Antibody mutations against a DUF4926 domain

The target, a DUF4926 domain-containing protein from Oxalobacteraceae: MKFEQYDVVRLKGLHMQVRDHADEFNLRLPVAGDVATIVEVYSKPPGYVLECSDRTGITQWLIAFGPDDVELELVE

The starting antibody Fv: VH: QVQLQQSGAELVKPGASVKLSCKASGYTFTSHDINWVRQRPEQGLEWIGWIDPGSGGTQYNEKFKGKATLTTDTSSSTAYMQLSRLTSEDSAVYFCAREQGFGLFIYWGQGTLVTVSA VL: DIVMTQSPATLSVTPGDRVSLSCRASQSISMSLHWYQQKSHESPRLLIKYATYLASGIPSRFSGSGSGSDFTLSINSVEPEDVGVYYCQNYSDGLVTFGAGTKLELK

Here is the predicted structure of the unmutated complex.
Amino acid sequence: MKFEQYDVVRLKGLHMQVRDHADEFNLRLPVAGDVATIVEVYSKPPGYVLECSDRTGITQWLIAFGPDDVELELVE
Amino acid sequence: QVQLQQSGAELVKPGASVKLSCKASGYTFTSHDINWVRQRPEQGLEWIGWIDPGSGGTQYNEKFKGKATLTTDTSSSTAYMQLSRLTSEDSAVYFCAREQGFGLFIYWGQGTLVTVSA
Amino acid sequence: DIVMTQSPATLSVTPGDRVSLSCRASQSISMSLHWYQQKSHESPRLLIKYATYLASGIPSRFSGSGSGSDFTLSINSVEPEDVGVYYCQNYSDGLVTFGAGTKLELK
């Protein structure tokens, strides 16, 4: 896996039907440009659980992505 | 609105087979795995396996290999579980559940009661 | 194979009590643990995902804590409608494992 647990990443692109995840306990759906933290990494099959919070720490969305569902870049 | 509607109760004799159905609606059927869970009377939840309706791929709890067979019919958005060589230990409620990712189950069917009686 | 051990098996409470339900994994499972509530004659309902994240529509009196191998579900003030069985569940390498459950009942 390219990224590790607790890495902070930016969503560069989304390649999944986001509305199929709308009921994953989110205040809003993810969009490209969002910054998220990796809260869990799976290897079999590969995937990431990402959490996006607003400036006050309120979780906006928490979604599990397969490696081809999303394009990520590390945020320094 | 996501809904999983399961088939009705079954009363069967030992040694027989039964095929349970789980009809999905309100979402793209092939986008999520379907998991099956057994609950015997006054007992806990036991995971049976999952099926990926897009690929036909499956994974089974080792305990249920040879007992349960999972299939889907994408044209009717329905998942199936066949239970073979039934014994009284197979008497239980059987749930289907839609997987939201890596083992997270938000949407569940209402359960199907199977009673195996001599 | 991962074993999930829940304790106690049954917990008898009075409305307003603060309660904690334990779930222990036989090896580290990081945060890959979910909690479900099942009321009599109903399907399970997701309460907590990924150890600590409250599911949508779940009252704030519920909370989850822990990571690794020791996890706790807490109810800070039990309501009569909280009666039911609570299950923890792990996902690892394509395999799903449930704990045996903790039955919450009123005295």

The site spans target strands bearing Glu40, Tyr42, Val49, Glu51, Leu62 and Ala64, and loops bearing Asp23, Phe25, Lys44 and Pro45. Numbering is sequential along each chain, not by an antibody scheme. All structures and binding outcomes here are computed, and none has been measured. Each round mutates the incumbent, the best design so far, and is judged against it.

Q: What does leucine do in place of light-chain Tyr53, in CDR-L2?

A: Predicted affinity falls sharply. The tyrosine hydrogen-bonds to the target's Glu51 and lies against Leu62, whereas the mutant yields no reliable complex. A hydrophobic side chain alone is apparently insufficient.

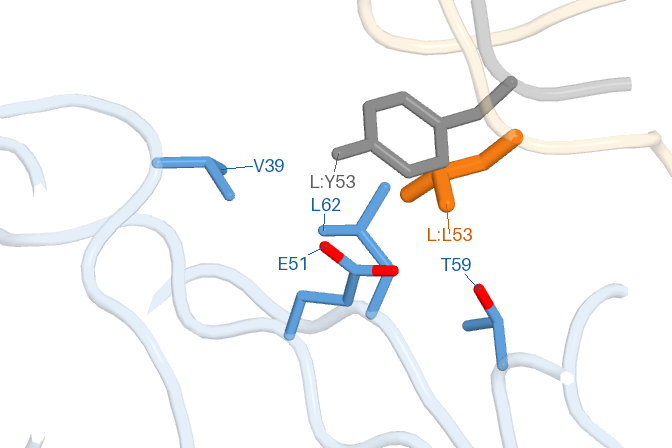
Leucine (orange) in place of light-chain Tyr53 (gray), with target Glu51 and Leu62 (blue). Here and below, any dashes link polar atoms that lie close in one sampled model; the discussion ignores those that don't recur across predictions.

Q: How about valine in place of heavy-chain Phe102, in CDR-H3?

A: It underperforms badly in silico. The ring covers the target's Tyr42, Pro45, Pro46, Gly47 and Ala64. With valine, probably too short to span that patch, the model cannot place the antibody with confidence.

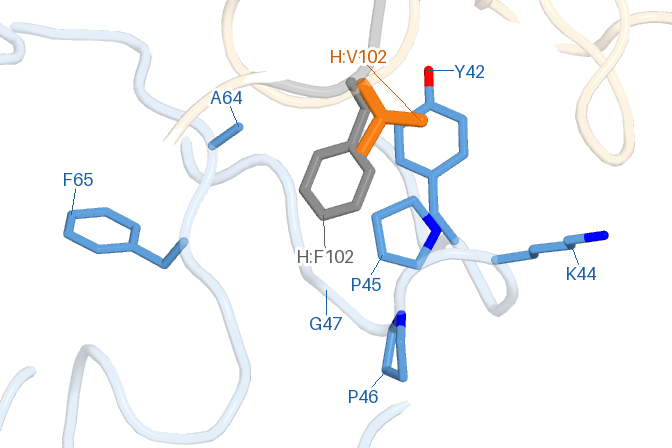
Valine in place of heavy-chain Phe102, with target Tyr42, Pro45 and Ala64.

Q: What follows from lysine in place of heavy-chain Gln100, also in CDR-H3?

A: This is expected to reduce affinity. Glutamine only grazes the target's Asp20 and His21, while lysine rests against His21. The closer contact does not explain the loss.

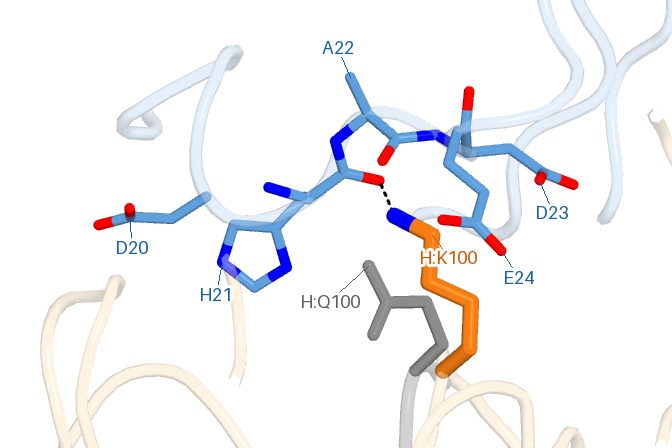
Lysine in place of heavy-chain Gln100, with target Asp20 and His21.

Q: Suppose light-chain CDR-L2 takes asparagine in place of Tyr53 and tryptophan in place of Ala55?

A: The pair is much less likely to bind, by the model. No dependable complex emerges. Ala55 has no stable target contact, while Tyr53 holds the target's Glu51 and Leu62. Losing that ring could suffice, though the effects cannot be separated.

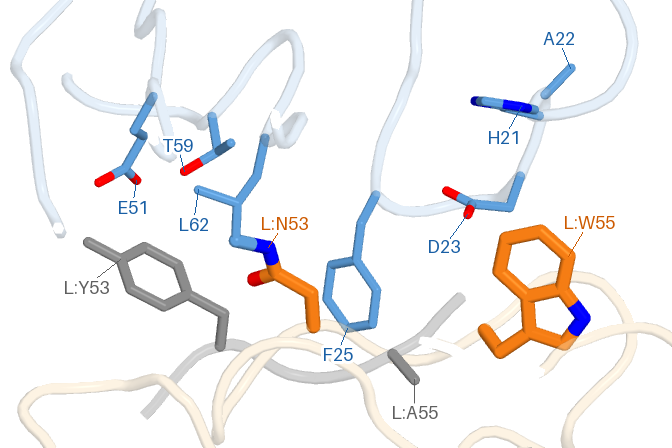
Asparagine and tryptophan in place of light-chain Tyr53 and Ala55, with target Phe25, Glu51 and Leu62.

Q: And serine in place of light-chain Tyr53?

A: Predicted affinity falls steeply, and the binding geometry becomes uncertain. Serine keeps a hydroxyl, but presumably cannot reach the target's Glu51 or cover Leu62. Together, the replacements suggest that tyrosine's long aromatic side chain matters.

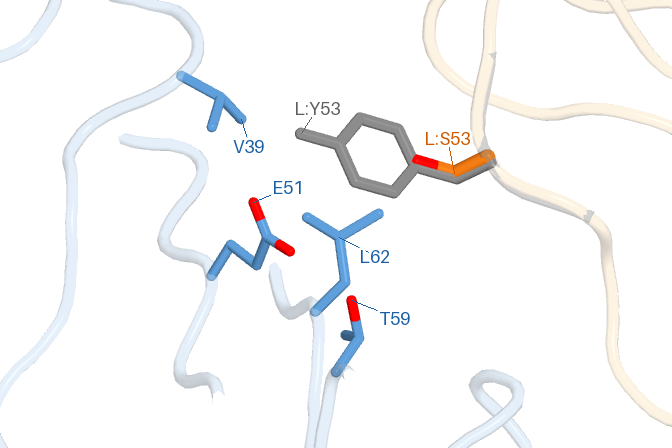
Serine in place of light-chain Tyr53, laid onto the earlier design's pose, with target Glu51 and Leu62.

Q: What happens with tyrosine in place of heavy-chain Phe102?

A: It outperforms in silico and becomes the incumbent. The ring still meets the target's Tyr42, Pro45 and Ala64, and the residue now hydrogen-bonds to the backbone of Pro45, Pro46 and Gly47. The added hydroxyl plausibly helps in this design. Light-chain Tyr50 also gains contact with target Tyr42, and light-chain Tyr91 bonds to the target's Lys44 backbone.

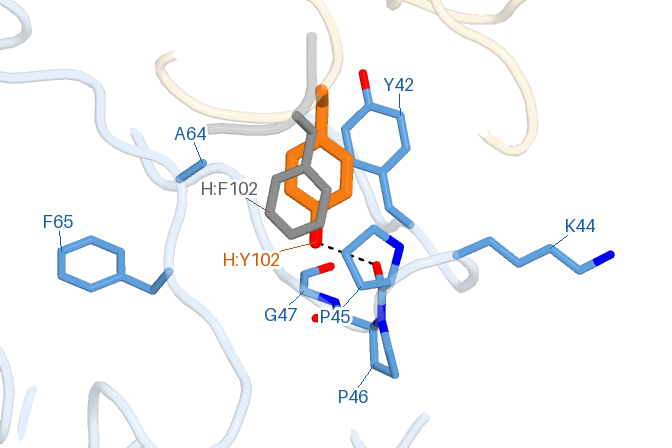
Tyrosine in place of heavy-chain Phe102, with target Tyr42, Pro45, Pro46 and Gly47.

Q: How does methionine fare in place of light-chain Tyr50, in CDR-L2?

A: Predicted affinity falls. Methionine keeps the target's Val49 and Leu62 and adds Val39 and Glu40, but gives up Tyr42. Hydrogen bonds elsewhere are both gained and lost. A flexible chain may be a poor substitute for contact between aromatic rings.

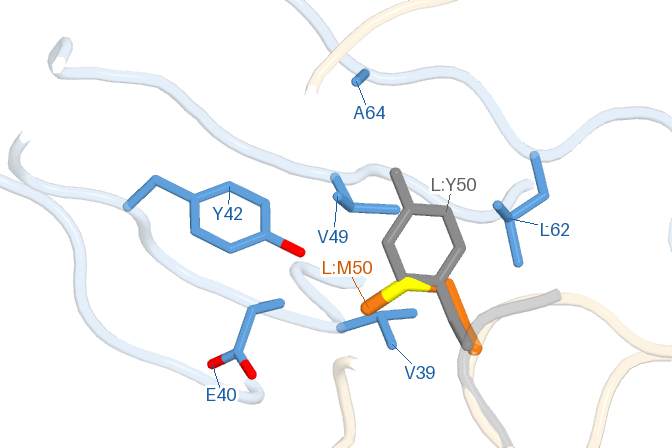
Methionine in place of light-chain Tyr50, with target Val39, Tyr42, Val49 and Leu62.

Q: What about arginine in place of both heavy-chain Gly101, in CDR-H3, and light-chain Met31, in CDR-L1?

A: The pair is expected to enhance affinity, and both mutations carry forward. Where glycine has no lasting contact, heavy-chain Arg101 forms a salt bridge with the target's Asp69, bonds to the Ala64 backbone and touches His21. Light-chain Arg31 keeps methionine's backbone hydrogen bond to target Glu40 and adds packing against Tyr6 and Val39. Long, positive side chains plausibly suit this acidic target, but neither can be credited alone.

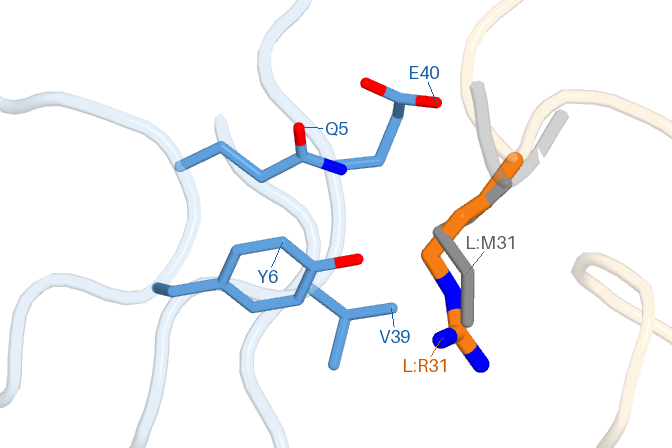
Arginine in place of light-chain Met31, with target Tyr6, Val39 and Glu40.

Q: What does aspartate do in place of Lys49, in the light-chain framework?

A: By the model, the antibody is far less likely to bind. Lysine pairs with the target's Asp23 and leans on Phe25 and Leu62, while the mutant has no trustworthy placement. Aspartate probably turns attraction into repulsion and is too short to preserve the packing.

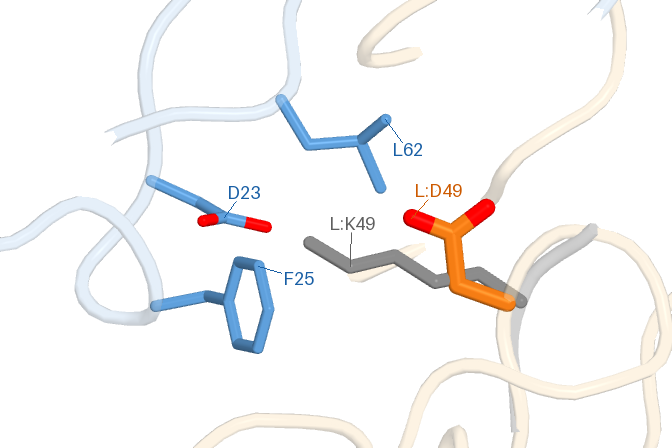
Aspartate in place of light-chain Lys49, laid onto the earlier design's pose, with target Asp23, Phe25 and Leu62.

Q: How about tyrosine in place of light-chain Gly94, in CDR-L3?

A: Predicted affinity rises, making this the incumbent. Glycine by now only brushes the target's Lys44, whereas tyrosine lies against both Lys44 and Pro45. A flat ring likely suits their hydrocarbon surfaces. Light-chain Asp93 also gains a salt bridge to that lysine.

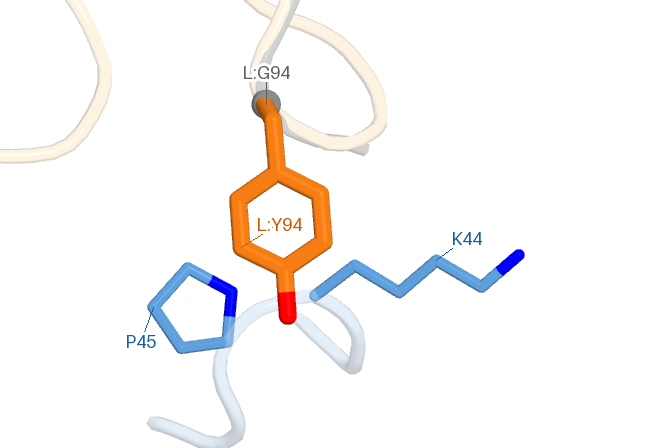
Tyrosine in place of light-chain Gly94, with target Lys44 and Pro45.

Q: What comes of serine in place of heavy-chain Tyr107, in CDR-H3?

A: It performs about equally in silico, so the incumbent stays. Tyrosine merely skims the target's Glu24, and serine makes no persistent contact. This peripheral ring seems dispensable.

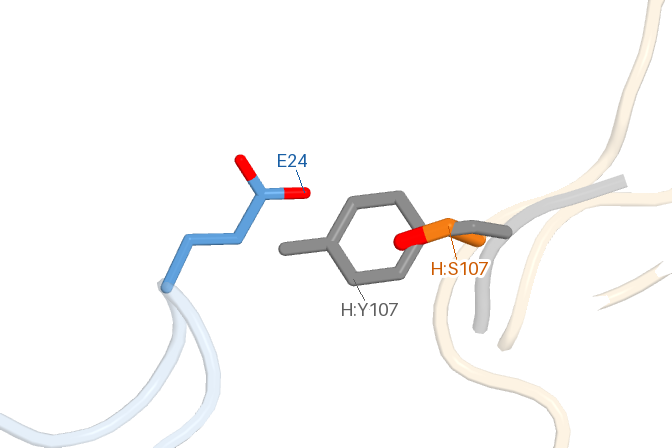
Serine in place of heavy-chain Tyr107, with target Glu24.

Q: Suppose the light chain takes aspartate in place of Ser56, in CDR-L2, and methionine in place of Tyr94?

A: Predicted affinity falls a long way. Aspartate loses serine's contact with the target's Phe25 and sits at the edge of Glu24, where like charges may repel. Methionine keeps target Pro45 but loses Lys44. Heavy-chain contacts with target Asp20 and His21 also disappear. Either mutation, or both, could be responsible.

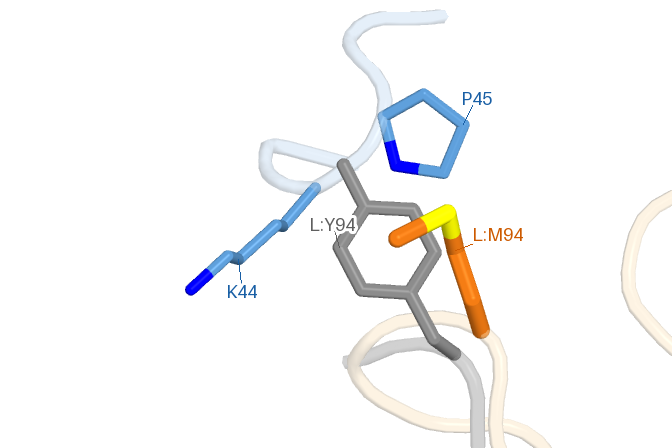
Methionine in place of light-chain Tyr94, with target Lys44 and Pro45.

Q: And asparagine in place of heavy-chain Asp52, in CDR-H2?

A: Predicted affinity holds roughly level, and the mutation is not kept. Neither residue engages the target consistently, so this charge is probably too remote to matter.

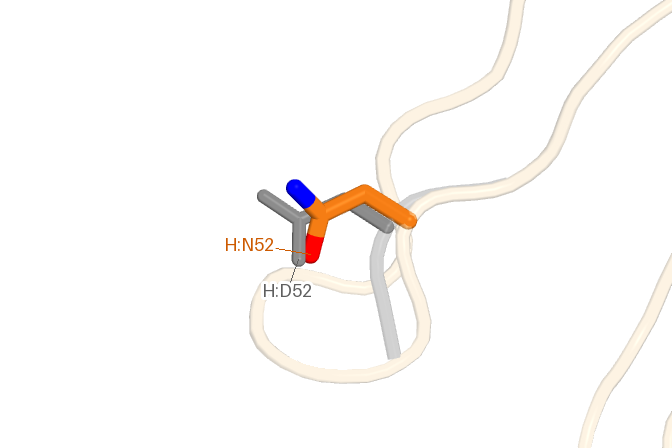
Asparagine in place of heavy-chain Asp52, with no target residue close enough to draw.

Q: What does phenylalanine do in place of light-chain Ser56?

A: Little change in affinity is expected, and serine stays. Phenylalanine keeps the contact with target Phe25 and adds Glu24, but the extra surface brings no evident benefit.

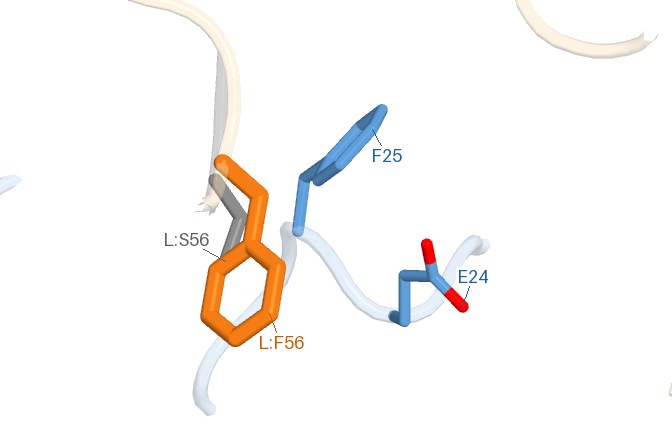
Phenylalanine in place of light-chain Ser56, with target Glu24 and Phe25.

Q: How does glutamate fare in place of light-chain Asp93, in CDR-L3?

A: It is about as likely to bind, by the model, and the incumbent stands. Both acids lie against the target's Lys44 and form a salt bridge with it. The flexible lysine presumably accommodates either length.

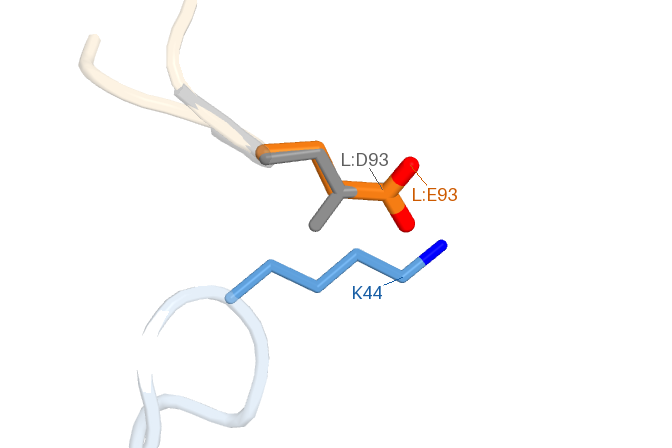
Glutamate in place of light-chain Asp93, with target Lys44.

Q: What if heavy-chain CDR-H3 takes phenylalanine in place of Tyr102 and leucine in place of Phe105?

A: The pair roughly ties in silico and is not adopted. Phenylalanine covers the target's Tyr42, Pro45 and Ala64 but loses tyrosine's backbone hydrogen bonds. Heavy-chain position 105 has no regular target contact either way. The hydroxyl's earlier advantage may therefore depend on context, or be offset by the leucine.

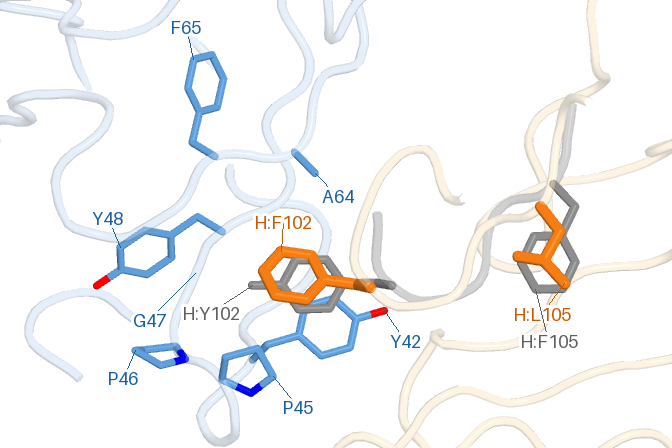
Phenylalanine and leucine in place of heavy-chain Tyr102 and Phe105, with target Tyr42, Pro45, Gly47 and Ala64.

Q: What about glycine in place of light-chain Ser56?

A: Predicted affinity hardly moves, so serine remains. Contact with the target's Phe25 becomes faint. Since phenylalanine is also tolerated, size seems unimportant here.

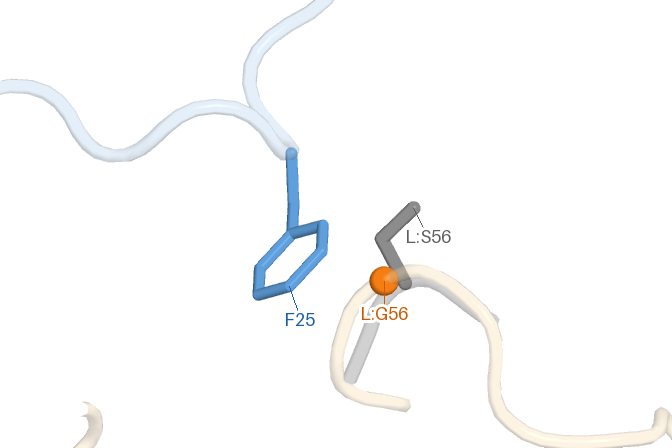
Glycine in place of light-chain Ser56, with target Phe25.

Q: What follows from serine in place of heavy-chain Tyr102?

A: This is expected to reduce affinity greatly. Tyrosine covers the target's Tyr42, Pro45 and Ala64 and bonds to the loop backbone, while serine leaves the model without a convincing complex. As with valine, the missing ring is the likely cause.

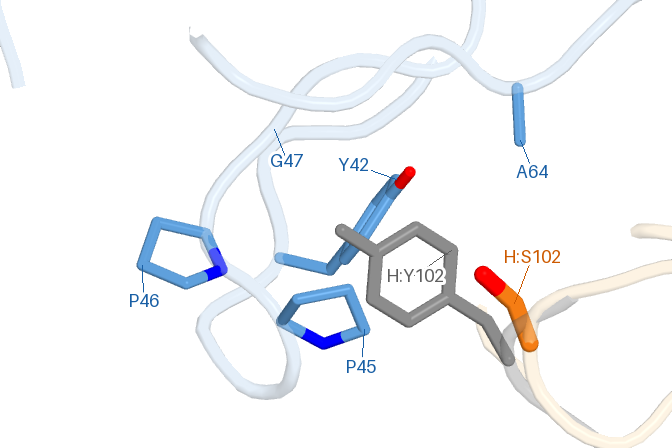
Serine in place of heavy-chain Tyr102, with target Tyr42, Pro45 and Ala64.

The best design carries heavy-chain Arg101 and Tyr102 with light-chain Arg31 and Tyr94. It far outperforms the start in silico, with a confidently modelled interface.

Its sequence: VH: QVQLQQSGAELVKPGASVKLSCKASGYTFTSHDINWVRQRPEQGLEWIGWIDPGSGGTQYNEKFKGKATLTTDTSSSTAYMQLSRLTSEDSAVYFCAREQRYGLFIYWGQGTLVTVSA VL: DIVMTQSPATLSVTPGDRVSLSCRASQSISRSLHWYQQKSHESPRLLIKYATYLASGIPSRFSGSGSGSDFTLSINSVEPEDVGVYYCQNYSDYLVTFGAGTKLELK

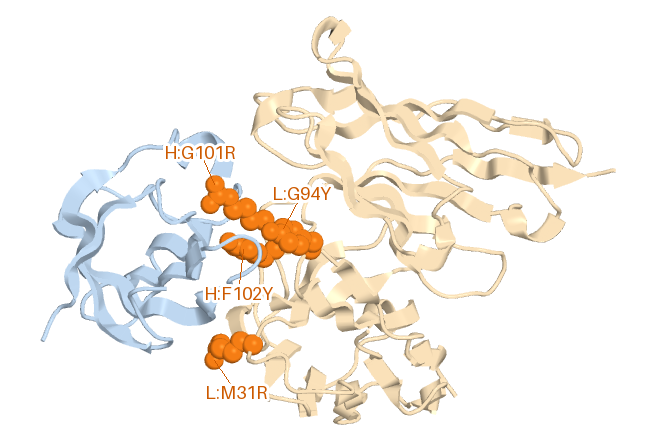
The final complex, with the target pale blue, the antibody pale orange and side chains that differ from the start as orange spheres.

The predictions favor aromatic rings at the core of this interface. Heavy-chain 102 needs one, preferably tyrosine, over the target's Tyr42, Pro45 and Ala64. The light chain does best with Tyr53 against target Glu51 and Leu62, Tyr50 against Tyr42 and Val49, and Tyr94 against Lys44 and Pro45.

Around these rings, the model favors matched charges: light-chain Lys49 opposite target Asp23, and heavy-chain Arg101 opposite target Asp69, the latter tested only together with light-chain Arg31. Either acid serves at light-chain 93, facing target Lys44. Heavy-chain 52 and 107 accept the mutations tried, and light-chain 56 accepts small or large neutral residues.

The predictions argue against replacing the core rings with small or aliphatic side chains, against lysine at heavy-chain 100, and against acid near the target's Asp23 and Glu24, clearly at light-chain 49 and possibly at light-chain 56.